An arginine sits among tyrosine, threonine and isoleucine side chains on a helical face of the cell filamentation protein Fic, the target of this work. The structures and binding effects described here were inferred by computation, not observed in experiments.

Target sequence: MASHINTDIIFYSSPNGNIRVEVLYENETFWLTQKRMAELFGVEVNTINYHLKEIFKSGELQEDRTIRKIRTTAEDGKKYLTSFYNLDAIIAVGYRVNSFQATQFRIWATAVLREFGIKGSK

Starting design, an 80-residue minibinder: SEEEEEREEAYRRAAEAENEIKKRYDPRIAEAERRGDEEEARRLRREQYGRIDAIVNAAVEALRTGEFEEAYALLEELVQ

Structure prediction before any mutation:
Amino acid sequence: MASHINTDIIFYSSPNGNIRVEVLYENETFWLTQKRMAELFGVEVNTINYHLKEIFKSGELQEDRTIRKIRTTAEDGKKYLTSFYNLDAIIAVGYRVNSFQATQFRIWATAVLREFGIKGSK
Amino acid sequence: SEEEEEREEAYRRAAEAENEIKKRYDPRIAEAERRGDEEEARRLRREQYGRIDAIVNAAVEALRTGEFEEAYALLEELVQ
């Protein structure tokens, strides 16, 4: 088995409907590909890639604790080794992206984590 | 609905406040990086993130309590 549980998550509502992104849930965190982060934040994948490079270059996050490579099946039926980024990376990218969707994500994530008691420390 | 409009306003106000903070900080961070001053760039990012965090928390509180006017006054103060 190459995959874990995949699910759609409704991150926030917009005038055009709910923003839904398919995520991989594993090890009590969410994992997204760069493509899914681009979809979430309403920006180009190249923009996501640029910010991730800067985040790792600055030492804000460490690649070996942030990235997992998972074999996934593409639309052509072939399997590819795909990079997935954990919640820390998603949040860090969200701080760097200049988009309304990123603001919506930050507010949604903060409110939802409080609501469900998902807290890192106390 | 009125509640939906208030929520959309809170999101919009938060995004505007964040944009003001980014307009202030992004050029300074880019300049520090261009001249190789990594310590200054890191310091500026910490300040920027802190201000963005405060904006987000104000918006979350407004959405939780319904105290939108107080939150908007705070957002204006936070972008000073």

That arginine, Fic Arg106, began in a salt bridge with Glu18 on the binder's first helix. On the same helix, Tyr11 and Ala15 together covered Fic Phe100, Thr103, Gln104 and Ile107. The binder's second helix set Tyr49, Ile52 and Asp53 against Fic Tyr95, and Val56, Ala59 and Val60 around Fic Ile107. Each mutant was made from the best design so far, called the template, and compared with it. Changes always refer to binder positions.

The mutant with E18R was predicted to bind Fic far less avidly than the starting template. Besides pairing with Fic Arg106, Glu18 had hydrogen bonded to Fic Thr103. With arginine there, the binder could not be placed reliably, plausibly because one positive charge now faced another. The change was dropped.

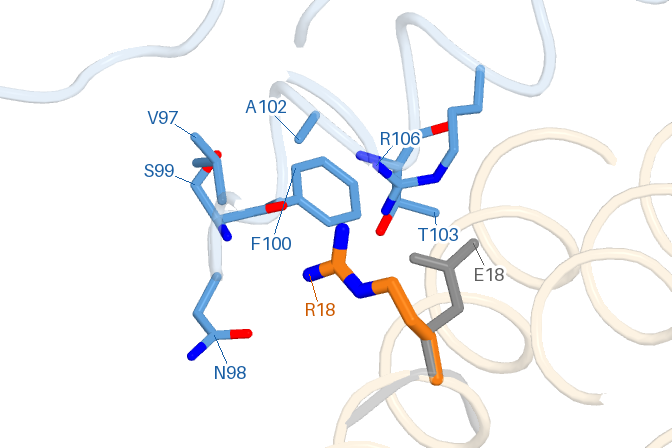
E18R overlaid on the template's pose near Fic Thr103 and Arg106, with the old side chain gray, the new one orange and target residues blue. These views use one predicted model apiece and draw its polar contacts as dashes; the text goes by what most predictions agree on, which may be fewer bonds.

The I52M substitution, in the second helix, greatly enhanced predicted affinity. Methionine rested on Fic Tyr95 as isoleucine had, while binder Tyr11 lost its contact with Fic Gln104. The contacts alone did not explain the gain, though a flexible, unbranched side chain may fit the aromatic ring better. This mutant became the template.

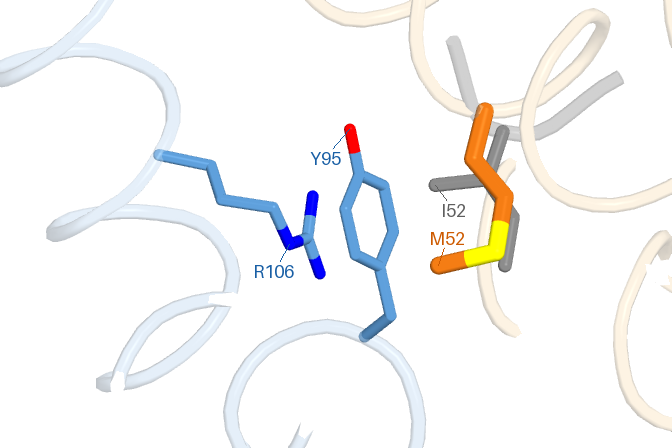
I52M beside Fic Tyr95 and Arg106.

Relative to that template, N19R with D53Q made a better predicted binder. In the first helix, Asn19 had only grazed Fic Asn98, and Arg19 found no lasting partner. In the second, Asp53 had hydrogen bonded to Fic Tyr95, whereas Gln53 bonded to and lay against Fic Arg106. Fic Tyr95 gained a hydrogen bond from binder Glu18 and lost contact with binder Tyr49. This rearranged network may have helped, but neither change was tested alone. Both were carried forward.

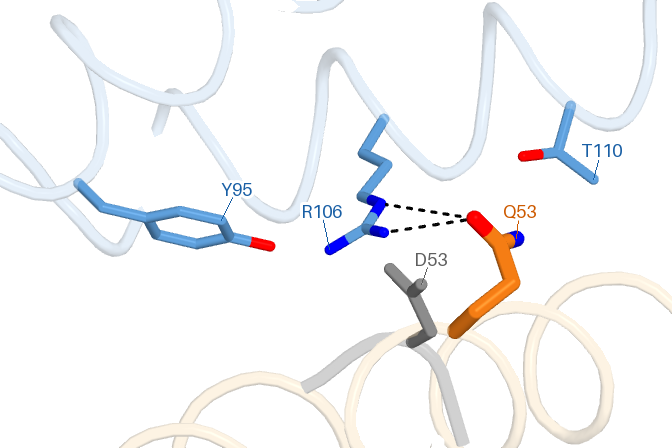
D53Q with Fic Tyr95, Arg106 and Thr110.

Had Y11Q and A15K been adopted, Fic was expected to be held far more weakly. In the template, Tyr11 lay against Fic Pro15, Gln104 and Ile107, and Ala15 against Fic Phe100 and Thr103. The mutant had no dependable binding mode. Losing an aromatic surface, crowding a close contact with lysine, or both could have been responsible.

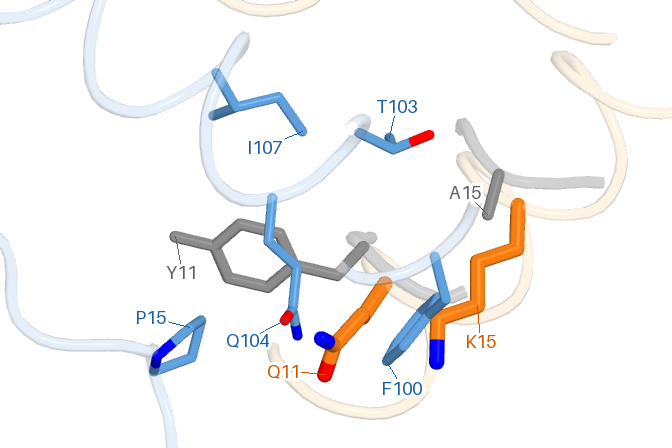
Y11Q and A15K overlaid on the template's pose, with Fic Pro15, Phe100, Thr103, Gln104 and Ile107.

With Y49R, predicted binding weakened sharply. Tyr49, in the second helix, had by now settled against Fic Arg106 and hydrogen bonded to it. Arg49 merely brushed Fic Tyr95, and binder Glu18 lost its hold on that tyrosine. An uncharged ring probably made a better neighbour for the target's arginine than a second arginine did, and Tyr49 stayed.

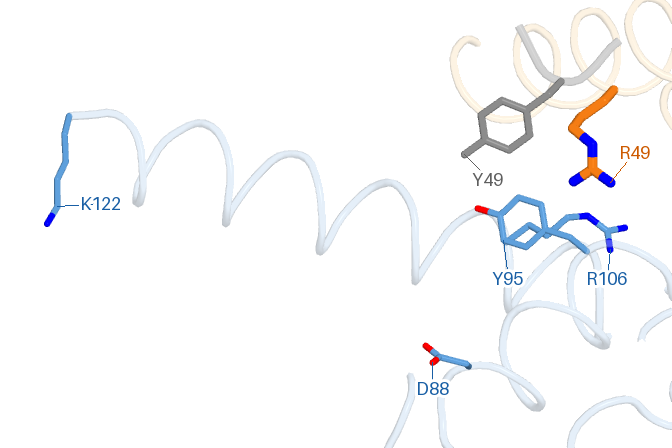
Y49R among Fic Asp88, Tyr95, Arg106 and Lys122.

The binder carrying E18R and Q53S was expected to bind much less avidly than the template. Glu18 had hydrogen bonded to Fic Tyr95 and Thr103, and both it and Gln53 had engaged Fic Arg106. No trustworthy complex emerged, and both changes were discarded. The charge reversal had already been costly alone, so little could be learned about serine.

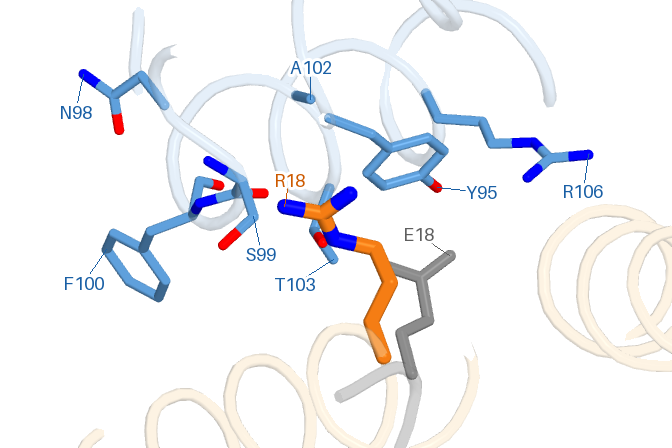
E18R overlaid on the template's pose, near Fic Tyr95, Phe100, Thr103 and Arg106.

The paired second-helix substitutions R45L and Q53R greatly reduced computed affinity. Arg45 had formed a salt bridge with Glu60 in a Fic loop, but leucine made no steady contact. Arg53 hardly reached Fic Arg106, which also lost its salt bridge to binder Glu18 and its contacts with binder Tyr49. Either the missing charge pair at the loop or the new positive charge near Fic Arg106 could have hurt. Neither change was kept.

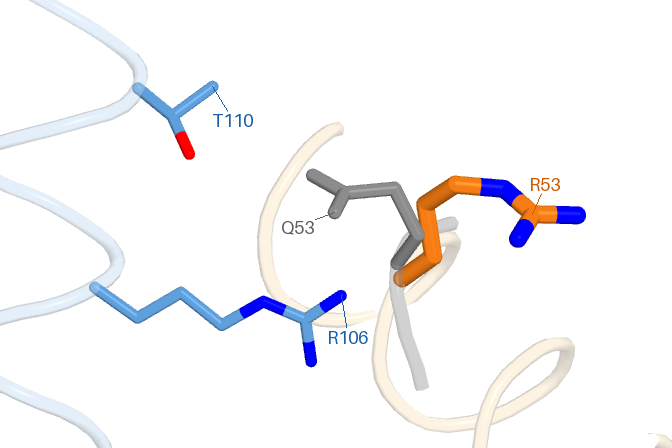
Q53R beside Fic Arg106 and Thr110.

Relative to the current template, E18R alone made a far poorer predicted binder. It removed the carboxylate that linked Fic Tyr95, Thr103 and Arg106, and again no reliable placement was found. The changes adopted since the start had apparently not made a positive charge tolerable here, and Glu18 remained.

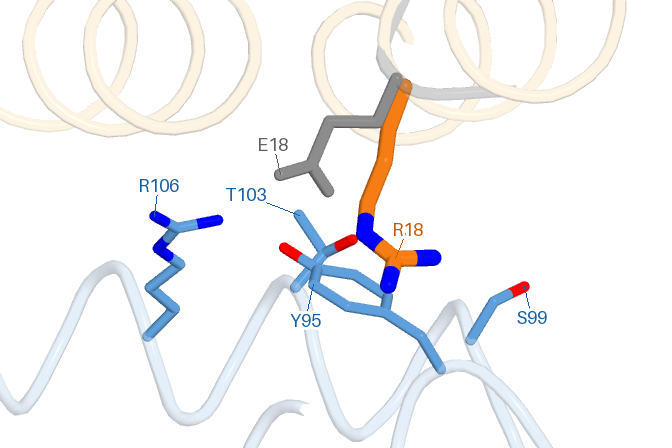
E18R overlaid on the template's pose, with Fic Tyr95, Ser99, Thr103 and Arg106.

Had M52R been adopted, the modelled hold on Fic would have been much weaker. Met52 had offered a nonpolar surface to Fic Tyr95, and the arginine mutant yielded no convincing complex. Both side chains are long and flexible, so the likely problem was a charged tip in a packing site near Fic Arg106.

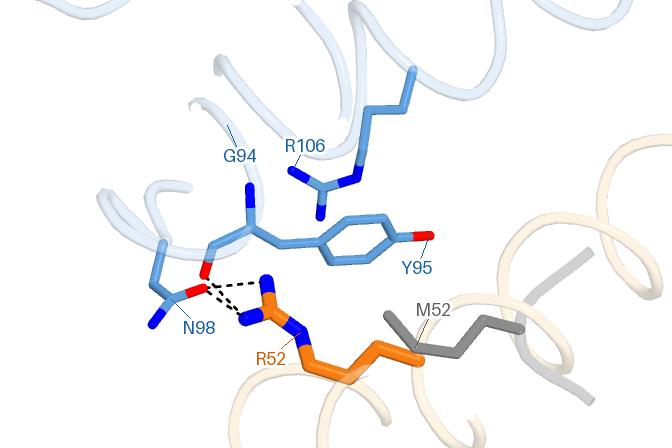
M52R among Fic Gly94, Tyr95, Asn98 and Arg106.

With E18Q and R45F together, computed binding fell steeply. The binder's position became uncertain once the side chains behind its salt bridges to Fic Arg106 and Fic Glu60 were both neutral. Glutamine keeps much of glutamate's shape and can still hydrogen bond, so charge may have mattered, but its effect could not be separated from that of phenylalanine. The template stood.

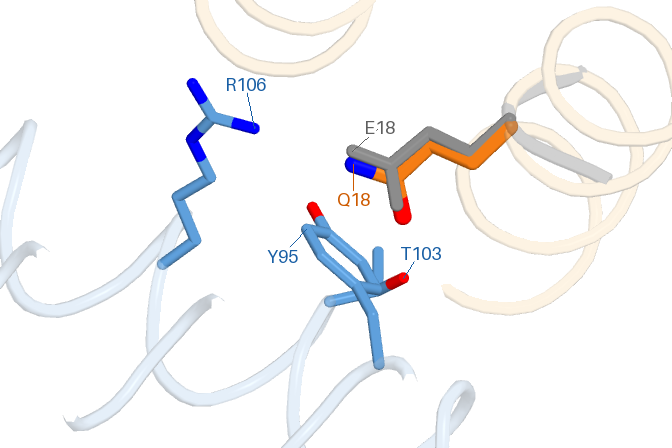
E18Q overlaid on the template's pose, beside Fic Tyr95, Thr103 and Arg106.

The Y11W substitution cut predicted affinity severely and was not retained. Tyr11 had fitted against Fic Pro15, Gln104 and Ile107, whereas tryptophan left the binder without a well-defined position. Being aromatic was evidently not enough, and the larger ring system may have been the wrong shape for this patch.

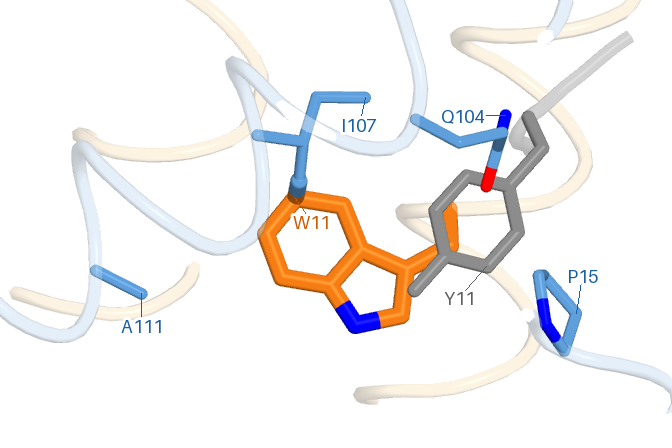
Y11W with Fic Pro15, Gln104, Ile107 and Ala111.

Compared with the template, A15K alone gave a much poorer binder in the prediction. Alanine's methyl group had nestled against Fic Phe100 and Thr103, and lysine produced no credible arrangement. A long, charged side chain probably obstructed the first helix's close approach. This change was therefore damaging even without Y11Q, and it was set aside.

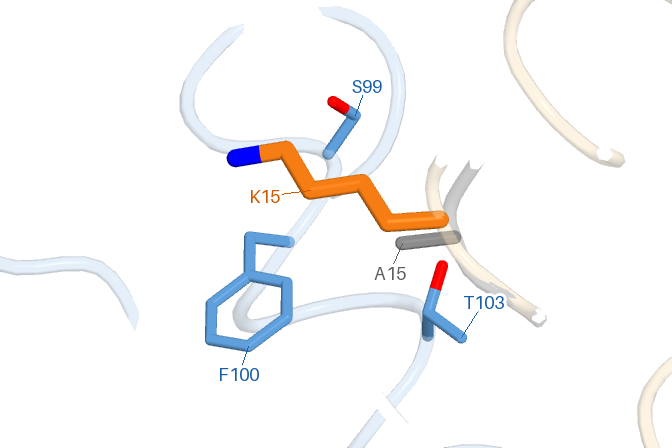
A15K overlaid on the template's pose, near Fic Ser99, Phe100 and Thr103.

With V60F in place, Fic was predicted to be held far more loosely. Binder Val60 had touched Fic Ile107, Thr110, Ala111 and Arg114, and phenylalanine kept all but Ile107. Elsewhere, binder Glu18 lost its salt bridge, Tyr49 its packing against Fic Arg106, and Val56 its contact with Fic Thr110. The rigid ring may have wedged the second helix out of position. Valine was retained.

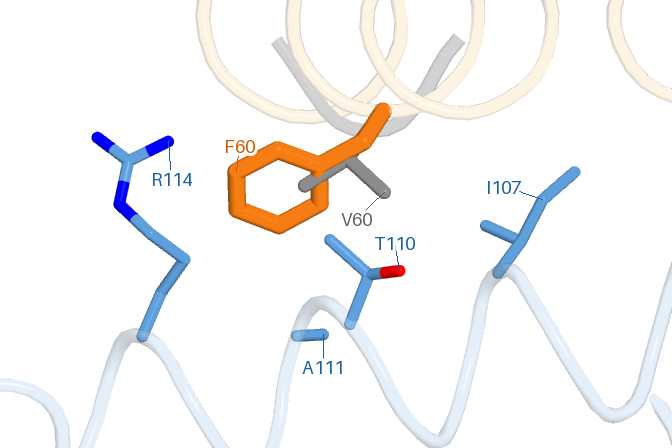
V60F facing Fic Ile107, Thr110, Ala111 and Arg114.

With Y49Q, modelled binding weakened greatly. Glutamine gave up tyrosine's contacts with Fic Arg106 and only skimmed Fic Tyr95. The binder shifted, bringing its Glu8 onto Fic Pro15 and its Lys22 onto Fic Asn98, while its Glu18 parted from Fic Tyr95. As with Y49R, a flexible polar side chain seemed unable to stand in for the ring, and the template was unchanged.

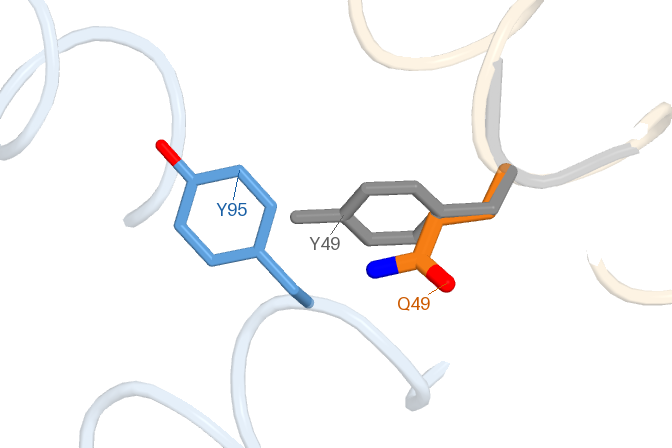
Y49Q near Fic Tyr95, with the template overlaid on the mutant's pose.

The binder with A15Y and V60Q was predicted to bind less avidly than the template. Tyr15 kept alanine's partners and added Fic Ser99, while Gln60 lay along Fic Ile107, Thr110 and Ala111 and hydrogen bonded to Arg114. However, binder Glu18 again separated from Fic Tyr95. The new contacts may have come at the expense of the central network, though neither change could be singled out. Both were dropped.

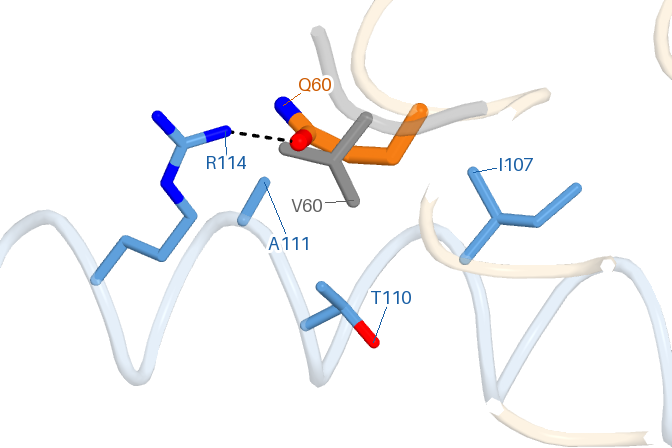
V60Q beside Fic Ile107, Thr110, Ala111 and Arg114.

The V60E substitution enhanced predicted affinity, and this mutant became the template. The binder's new Glu60 lay against Fic Ile107, Thr110 and Ala111, its Arg64 took over packing against Fic Arg114, and its Tyr11 regained Fic Phe100. A negative charge may have eased the approach of those two arginines, although it formed no salt bridge with Fic. The contacts explained the gain only partly, since binder Glu18 and Glu61 lost their salt bridges to Fic Arg106 and Arg114, respectively, and binder Tyr49 lost its hydrogen bond.

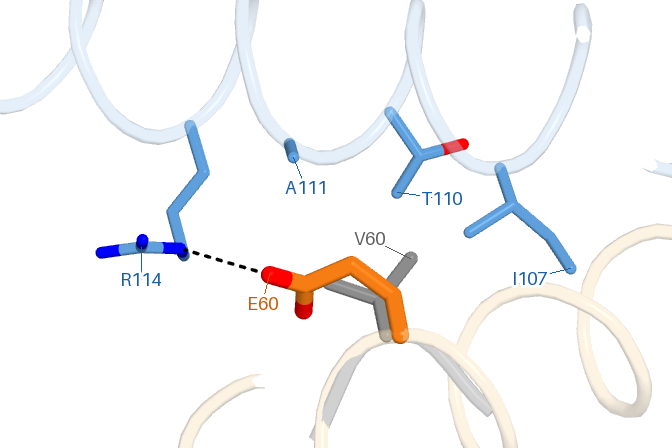
V60E with Fic Ile107, Thr110, Ala111 and Arg114.

Relative to the new template, A15N made a far poorer predicted binder. Asparagine still touched Fic Phe100 and Thr103 and added a hydrogen bond to the threonine. Binder Glu18 recovered its salt bridge but lost Fic Tyr95. Even a modest increase in size here appeared to disturb the neighbouring contacts, and alanine was kept.

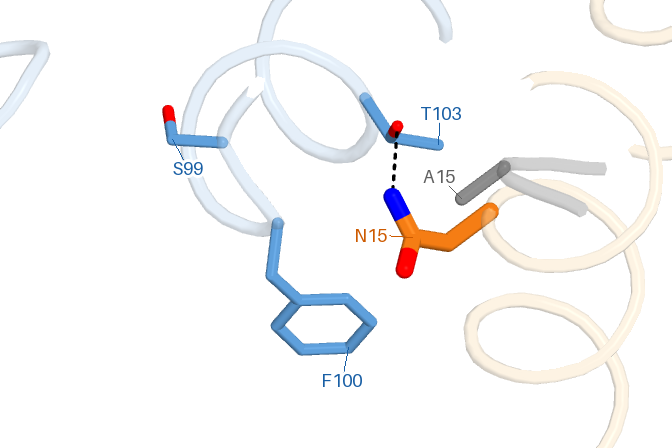
A15N against Fic Ser99, Phe100 and Thr103.

Had E60I been adopted, the computed grip on Fic would have been far weaker. Isoleucine touched Fic Thr110 and Ala111 but missed Ile107. Binder Arg64 left Fic Arg114 and binder Tyr49 left Fic Arg106, although the salt bridge from binder Glu18 returned. Greater hydrophobicity apparently could not replace glutamate's charge or unbranched shape.

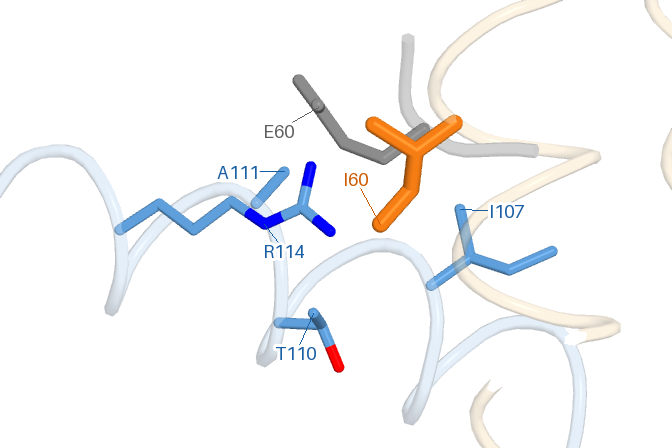
E60I beside Fic Ile107, Thr110, Ala111 and Arg114.

The best design overall carried N19R, I52M, D53Q and V60E. It was predicted to bind far better than the starting design, and its interface was modelled with confidence.

Final sequence: SEEEEEREEAYRRAAEAEREIKKRYDPRIAEAERRGDEEEARRLRREQYGRMQAIVNAAEEALRTGEFEEAYALLEELVQ

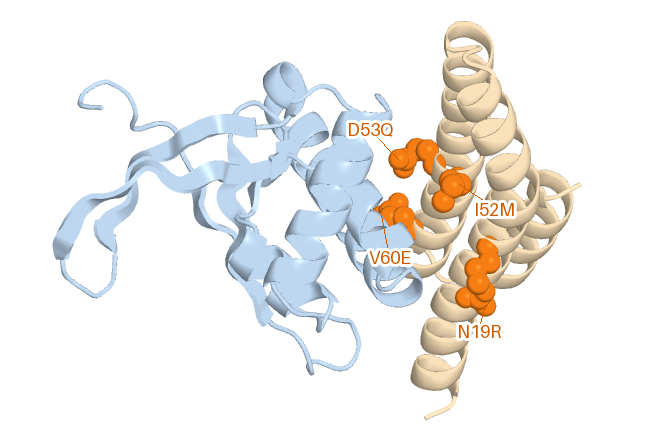
The final complex, with Fic pale blue, the binder pale orange and the side chains changed by N19R, I52M, D53Q and V60E as orange spheres.

On the binder's first helix, the predictions favored tyrosine at position 11 against Fic Pro15, Phe100, Gln104 and Ile107, a small alanine at 15 against Fic Phe100 and Thr103, and glutamate at 18, hydrogen bonded to Fic Tyr95 and Thr103. A direct salt bridge from that glutamate to Fic Arg106 was not required.

On the second helix, they favored arginine at 45 to pair with Fic Glu60 and a flexible, nonpolar methionine at 52 on Fic Tyr95. Fic Arg106 was best flanked by uncharged side chains, tyrosine at 49 and glutamine at 53, although the glutamine was adopted only alongside N19R. Binder Val56 and Ala59 supplied small nonpolar contacts around Fic Ile107 and were never varied. At binder position 60, glutamate did best, lying along Fic Ile107, Thr110 and Ala111 near Arg114.

The predictions argued against positive charge around Fic Arg106 at binder positions 18, 49, 52 and possibly 53, and against tryptophan at 11, larger side chains at 15, loss of the ring at 49, and hydrophobic residues bulkier than valine at 60. An extra hydrogen bond or salt bridge did not pay when the contacts around Fic Tyr95 or Ile107 were lost with it.